Interviewer: The target is a C-type lectin domain-containing protein from Capitella teleta, possibly a single domain of it.

Target sequence: MGGSCYLINHDKLTWEEARENCKDVDADLASITGTNDQSYITALVKSMTGSSSYWTGGNDLDQESGWKWSDGSPFAYFYWADGEPNDAGGEEWCIEVETGKDAKWNDHHCTEPRASICKKSGV

Starting minibinder: SILYYDEENGLSILDVDITEEGLLLIEFEVQGQNWTPVIPYEDVKYEVELPYGIKVPKELIEELYKRR

Designer: Every structure and outcome here is computed, and no affinity has been measured.

Interviewer: What does the binder mutation N34H do?

Designer: Predicted affinity rises, making this variant the reference. Position 34, on the binder's fourth strand, rests against target His10 and shares a backbone hydrogen bond with it. Histidine keeps both contacts and adds a hydrogen bond involving the backbone to target Asp11, which may secure this end of the strand.

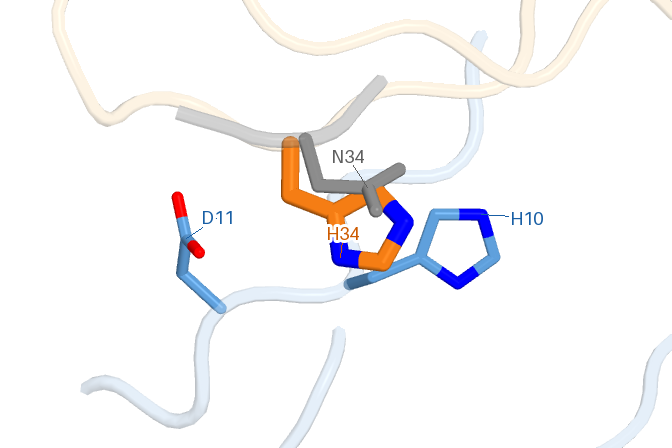
N34H beside target His10 and Asp11, with the old side chain gray, the new one orange and target residues blue. The close-ups each come from a single predicted structure, whose polar contacts are dashed; the text follows the consensus of the predictions, so the two can differ.

Interviewer: And T36F, on the same strand?

Designer: Computed binding goes down. Threonine pairs its backbone with target Ile8, hydrogen-bonds to His10 and touches Met48. Phenylalanine sits in a different pose, pairing with target Tyr6 and leaning on Leu44 and Met48. A bulky ring with no hydroxyl probably cannot support the original strand alignment.

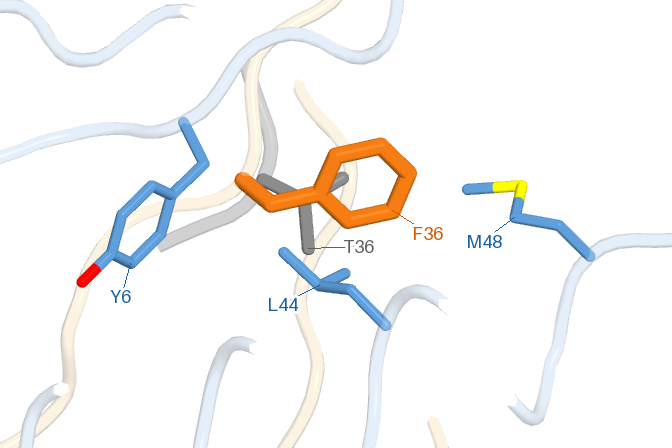
T36F with target Tyr6, Leu44 and Met48, the old binder overlaid on the new pose.

Interviewer: What about G32H/P51M?

Designer: The pair is predicted to be severely damaging, leaving no reliable binding geometry. The binder's loop residue Gly32 only grazed target Asp11, while Pro51, on the fifth strand, lay against target Leu7 and Val25. Glycine and proline both have unusual backbone preferences, so either replacement could disturb the fold.

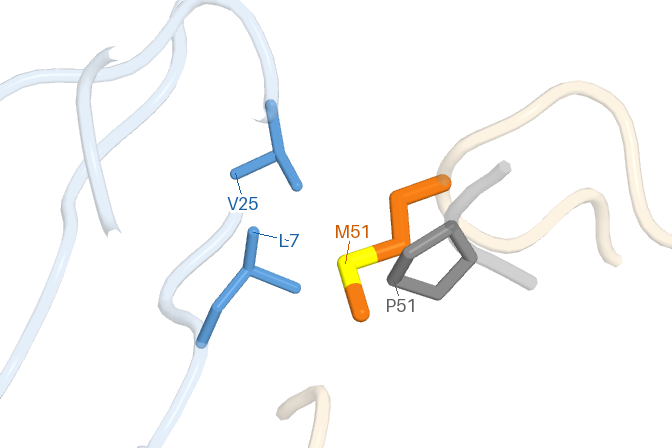
P51M with target Leu7 and Val25.

Interviewer: How does S12Y/H34N fare?

Designer: Predicted affinity falls. Position 12, on the binder's second strand, makes no consistent target contact as either residue. Restoring Asn34 gives up the bond to target Asp11, so undoing the earlier gain is the likelier cause.

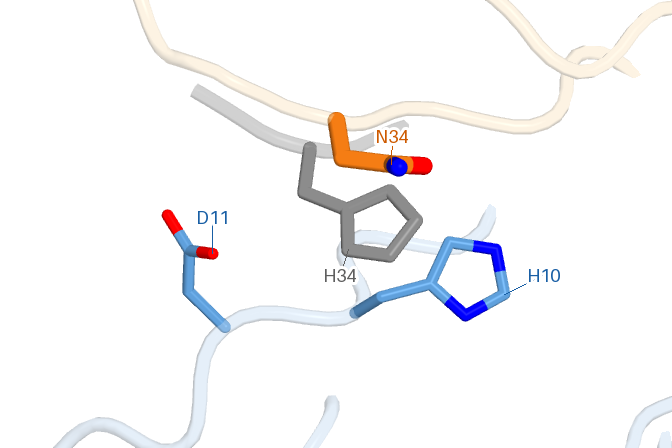
H34N with target His10 and Asp11.

Interviewer: What happens with L23F/V38L?

Designer: Computed binding drops sharply, and the binder has no dependable placement. Leu23, on its third strand, touched target Tyr40. Val38, on the fourth, paired with the backbone of target Tyr6 and packed against Tyr6 and Leu44. Leucine favors strands less than valine does, which might matter, but this variant cannot separate the mutations.

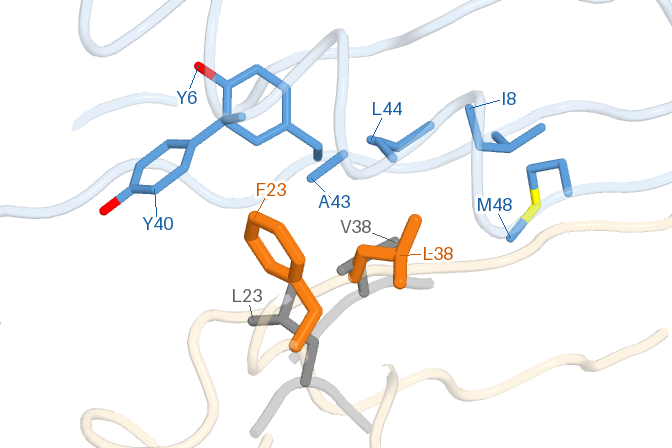
V38L and L23F with target Tyr6, Ile8, Tyr40, Ala43, Leu44 and Met48.

Interviewer: And E27L/Y46D?

Designer: That is predicted to be advantageous, and it becomes the reference. On the binder's third strand, Leu27 settles against target His10, which glutamate only brushed, and binder His34 gains another hydrogen bond to target Asp11. Loop position 46 has no lasting target contact before or after. Either mutation could be responsible.

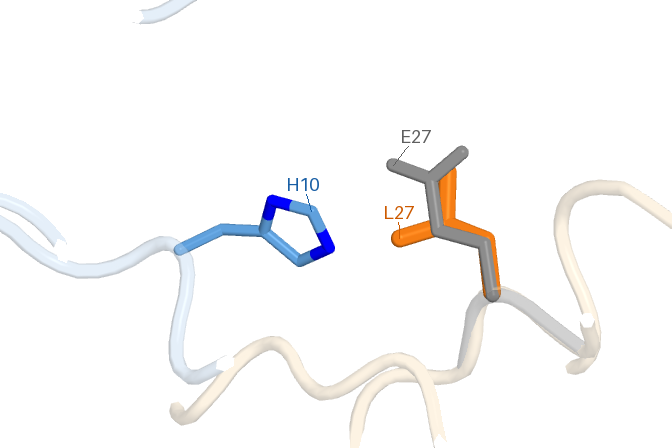
E27L with target His10.

Interviewer: What comes of Q33S/T36N?

Designer: Predicted affinity falls steeply. On the binder's fourth strand, Ser33 forms a hydrogen bond to target Asp11, which glutamine scarcely reached, while His34 loses one. Asn36 keeps threonine's bonds to target Ile8 and His10. The contacts hardly explain so large a loss, though asparagine's low strand preference may contribute.

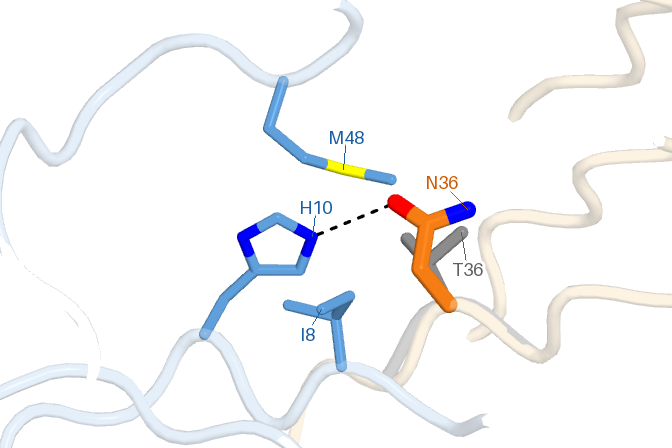
T36N with target Ile8, His10 and Met48.

Interviewer: What about L23F/L27Y?

Designer: Computed binding is essentially level, so the reference stays. Phe23 lies against target Tyr40 and Tyr27 against target His10, as the leucines did. Both sites seem to accept rings, which casts suspicion on V38L in the earlier pair.

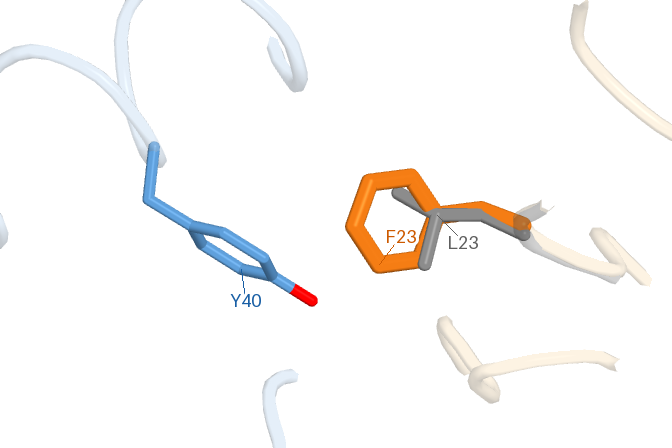
L23F with target Tyr40.

Interviewer: And L27E alone?

Designer: It is predicted to be tolerated, though the reference keeps Leu27. The packing on target His10 fades, and binder His34 loses its extra bond to target Asp11. Those contacts appear dispensable, which points to Y46D as the source of the earlier gain, for reasons the interface does not reveal.

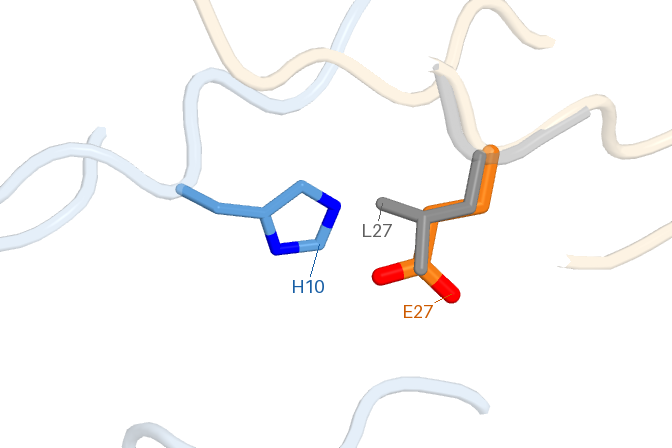
L27E with target His10.

Interviewer: How does L25D/W35H/P40L do?

Designer: Computed binding goes far down. Trp35, on the binder's fourth strand, covered target Leu7, Ile8, Asn9, Asn21, Val25 and Cys118. The smaller histidine only touches Asn9 and hydrogen-bonds to Asn21. On the third strand, Asp25 gives up leucine's contact with target Met48, while binder position 40 stays unengaged. Lost hydrophobic packing is a plausible cause, though no single mutation can be blamed.

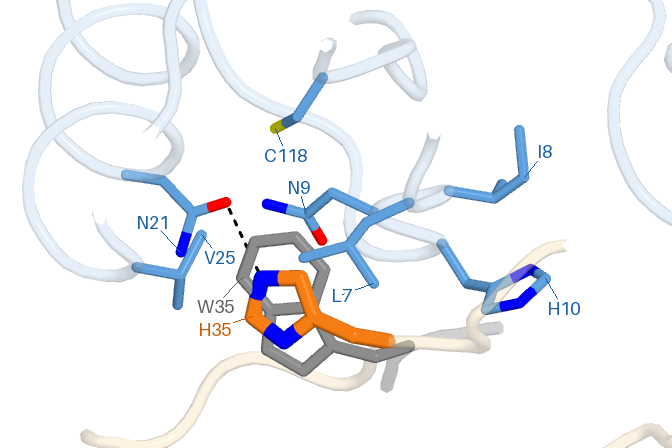
W35H with target Leu7, Ile8, Asn9, His10, Asn21, Val25 and Cys118.

Interviewer: And Q33Y/W35L/P51E?

Designer: Predicted affinity plunges, and no credible pose emerges. Binder Gln33 was peripheral, but Trp35 and Pro51 both covered target Leu7 and Val25. Shrinking one and charging the other may leave that nonpolar patch without a partner.

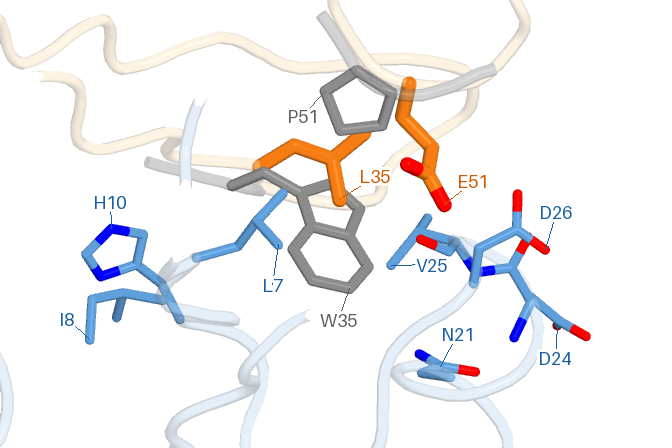
W35L and P51E overlaid on the earlier pose, with target Leu7, Ile8, His10, Asn21, Asp24, Val25 and Asp26.

Interviewer: What about L25Y/L27A/P51S?

Designer: This is predicted to be highly damaging, again without a trustworthy pose. The binder's original residues touched target Met48, His10 and the Leu7–Val25 patch, respectively. Every replacement of Pro51 so far has come with loss of the pose, although always alongside other mutations.

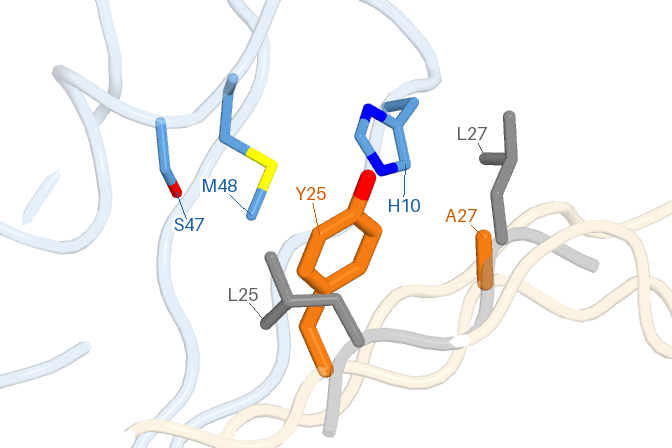
L25Y and L27A with target His10, Ser47 and Met48.

Interviewer: What does W35R/I39Y/D43N do?

Designer: Predicted affinity hardly moves, and the reference stands. Arg35 covers less than tryptophan but still packs against target Leu7 and hydrogen-bonds to target Asn21, perhaps because it combines a long nonpolar stem with a polar tip. Further along the strand, Tyr39 adds target Gly3 to isoleucine's Ser4 contact, which might compensate. Loop residue Asn43 loses only a faint touch on target Met1.

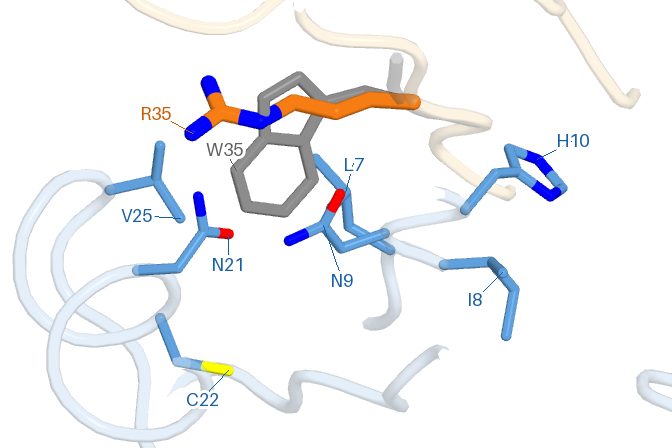
W35R with target Leu7, Ile8, Asn9, His10, Asn21, Cys22 and Val25.

Interviewer: And L25M/L27E/P37F?

Designer: Computed binding goes up substantially, giving a new reference. Met25 reaches beyond target Met48 to Leu44 and Ser47 on the helix. Phe37, on the fourth strand, adds target Cys5 to proline's Leu7 contact. Glu27 leaves target His10. Elsewhere, binder Phe28 meets target Leu7 and binder Glu21 forms a salt bridge with target Lys46, while His34 loses its bonds to target Asp11.

Since L27E alone was neutral, the gain probably comes from the other two. Flexible methionine can follow the helix surface, and replacing proline may regularize the pairing strand.

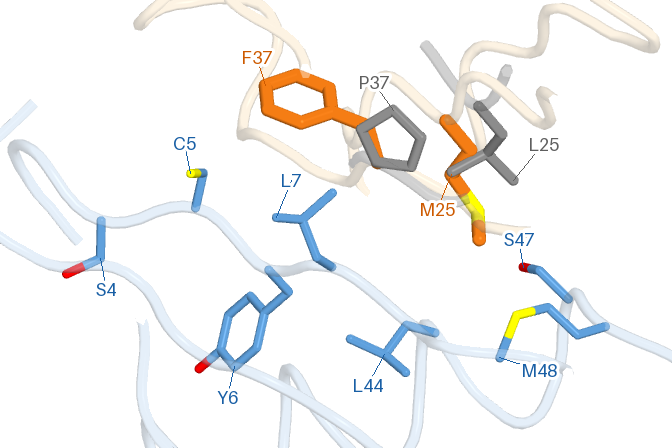
L25M and P37F with target Ser4, Cys5, Tyr6, Leu7, Leu44, Ser47 and Met48.

Interviewer: How does F28A/H34N fare?

Designer: Predicted affinity falls a long way. Alanine, on the binder's third strand, no longer reaches target Leu7, and Asn34 loses the backbone pairing with target His10. The salt bridge to target Lys46 also disappears. Asn34 held that pairing in earlier designs, so removing the Phe28 ring may help unsettle it.

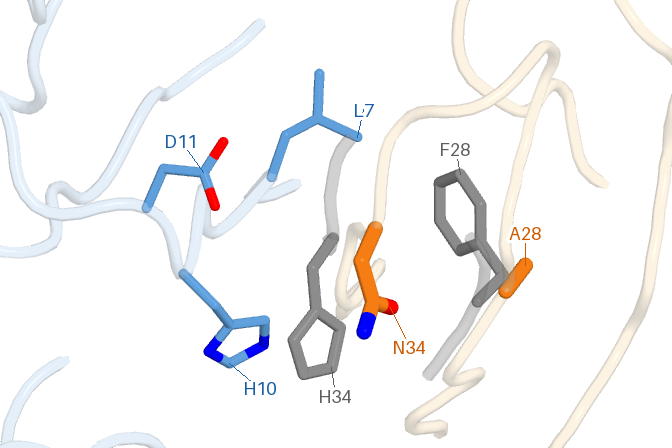
H34N and F28A with target Leu7, His10 and Asp11.

Interviewer: What about V38Y/E42R?

Designer: The pair is predicted to be damaging. Tyr38 keeps the backbone bond to target Tyr6 and packs against Ile8, Leu44 and Met48, but binder Met25 loses its hold on that region, suggesting the ring displaces it. In the binder's loop, Arg42 drops glutamate's contact with target Met1 and only skims target Tyr40, which could also cost something.

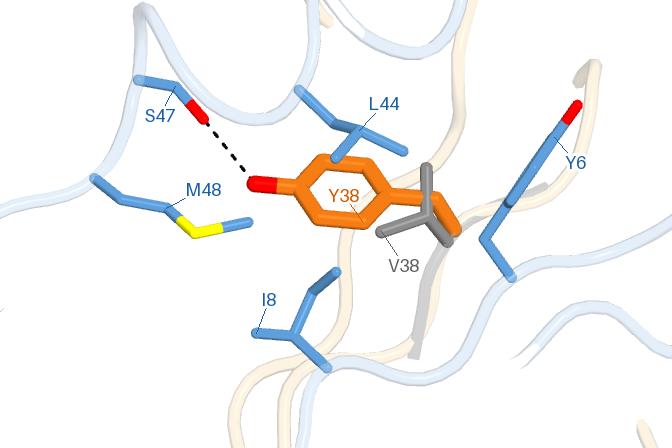
V38Y with target Tyr6, Ile8, Leu44, Ser47 and Met48.

Interviewer: And E21D/I39F/D43E?

Designer: Computed binding stays about the same. In a binder loop, the shorter Asp21 loses the salt bridge to target Lys46. Phe39 extends isoleucine's contact with target Cys5 to Gly3 and Ser4, and position 43 remains marginal. The changes may cancel, or each may matter little.

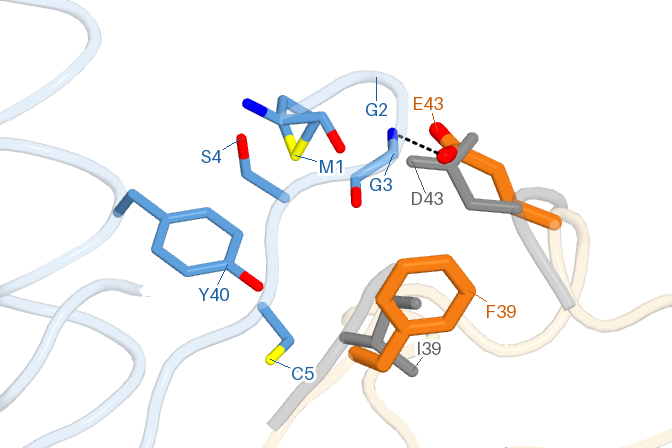
I39F and D43E with target Met1, Gly2, Gly3, Ser4, Cys5 and Tyr40.

Interviewer: What does E21Q do by itself?

Designer: It is predicted to be tolerated, leaving the reference in place. Neutral glutamine loses the salt bridge to target Lys46 and most contact with target Ala43, while binder His34 regains a bond to target Asp11. The salt bridge seems to add little, as is common for charge pairs exposed to water.

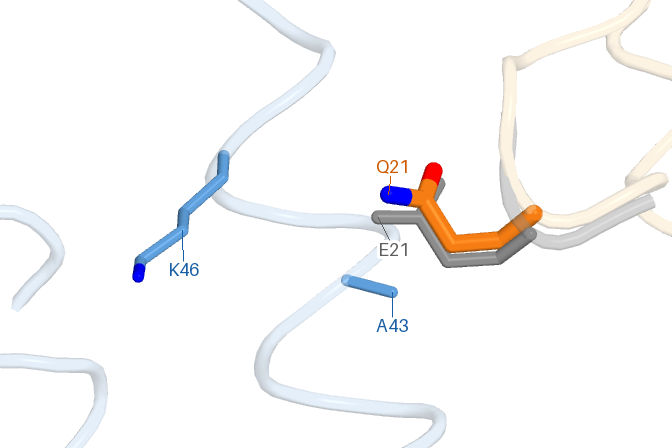
E21Q with target Ala43 and Lys46.

Interviewer: And T36S/P40M/E42S?

Designer: Predicted affinity is about unchanged, so these are not kept. Ser36 preserves the bonds to target Ile8 and His10 but loses Met48, suggesting that threonine's methyl group is expendable here. Binder Met40 gains packing and a hydrogen bond with target Tyr40, while Ser42 lets go of target Met1.

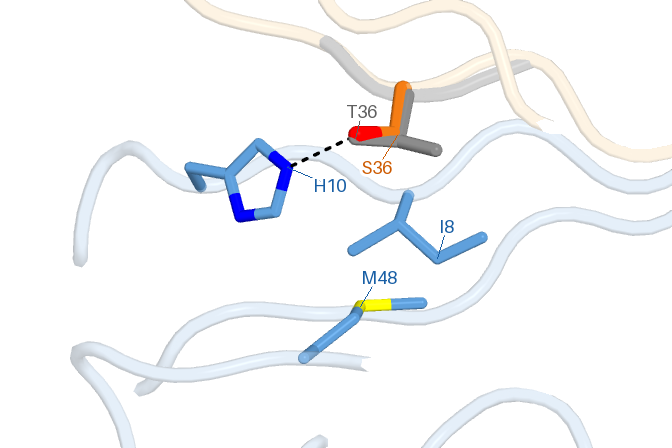
T36S with target Ile8, His10 and Met48.

Interviewer: Which design comes out best overall?

Designer: The one carrying L25M/N34H/P37F/Y46D, with position 27 back at glutamate. Its predicted affinity is far above that of the start, and its interface is modelled with confidence.

Final sequence: SILYYDEENGLSILDVDITEEGLLMIEFEVQGQHWTFVIPYEDVKDEVELPYGIKVPKELIEELYKRR

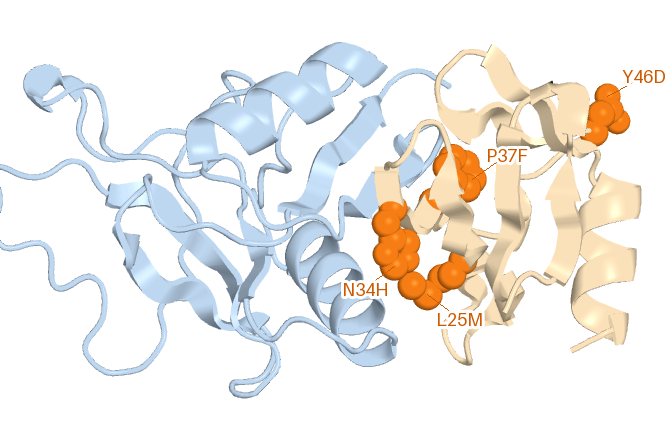
The final complex, with the target pale blue, the binder pale orange and side chains that differ from the start as orange spheres.

Interviewer: What does this target want from a binder?

Designer: The predictions favor a strand whose positions 34, 36 and 38 pair with the backbone of target His10, Ile8 and Tyr6. They prefer histidine at 34, a small hydroxyl-bearing residue at 36 and valine at 38. Around target Leu7, they favor nonpolar cover from binder Phe28, Trp35, Phe37 and Pro51, although arginine at 35 is tolerated in one combination. Against target Leu44, Ser47 and Met48, they favor a flexible hydrophobic residue such as binder Met25. Binder Asp46 seems worth keeping despite having no steady contact, while positions 21, 23, 27 and 39 allow more freedom.

The clearest thing to avoid is phenylalanine at 36. With less certainty, since these mutations came in groups, the predictions also discourage replacing Pro51, enlarging Val38, shrinking Phe28 or Trp35, and placing aspartate at 25 or asparagine at 36.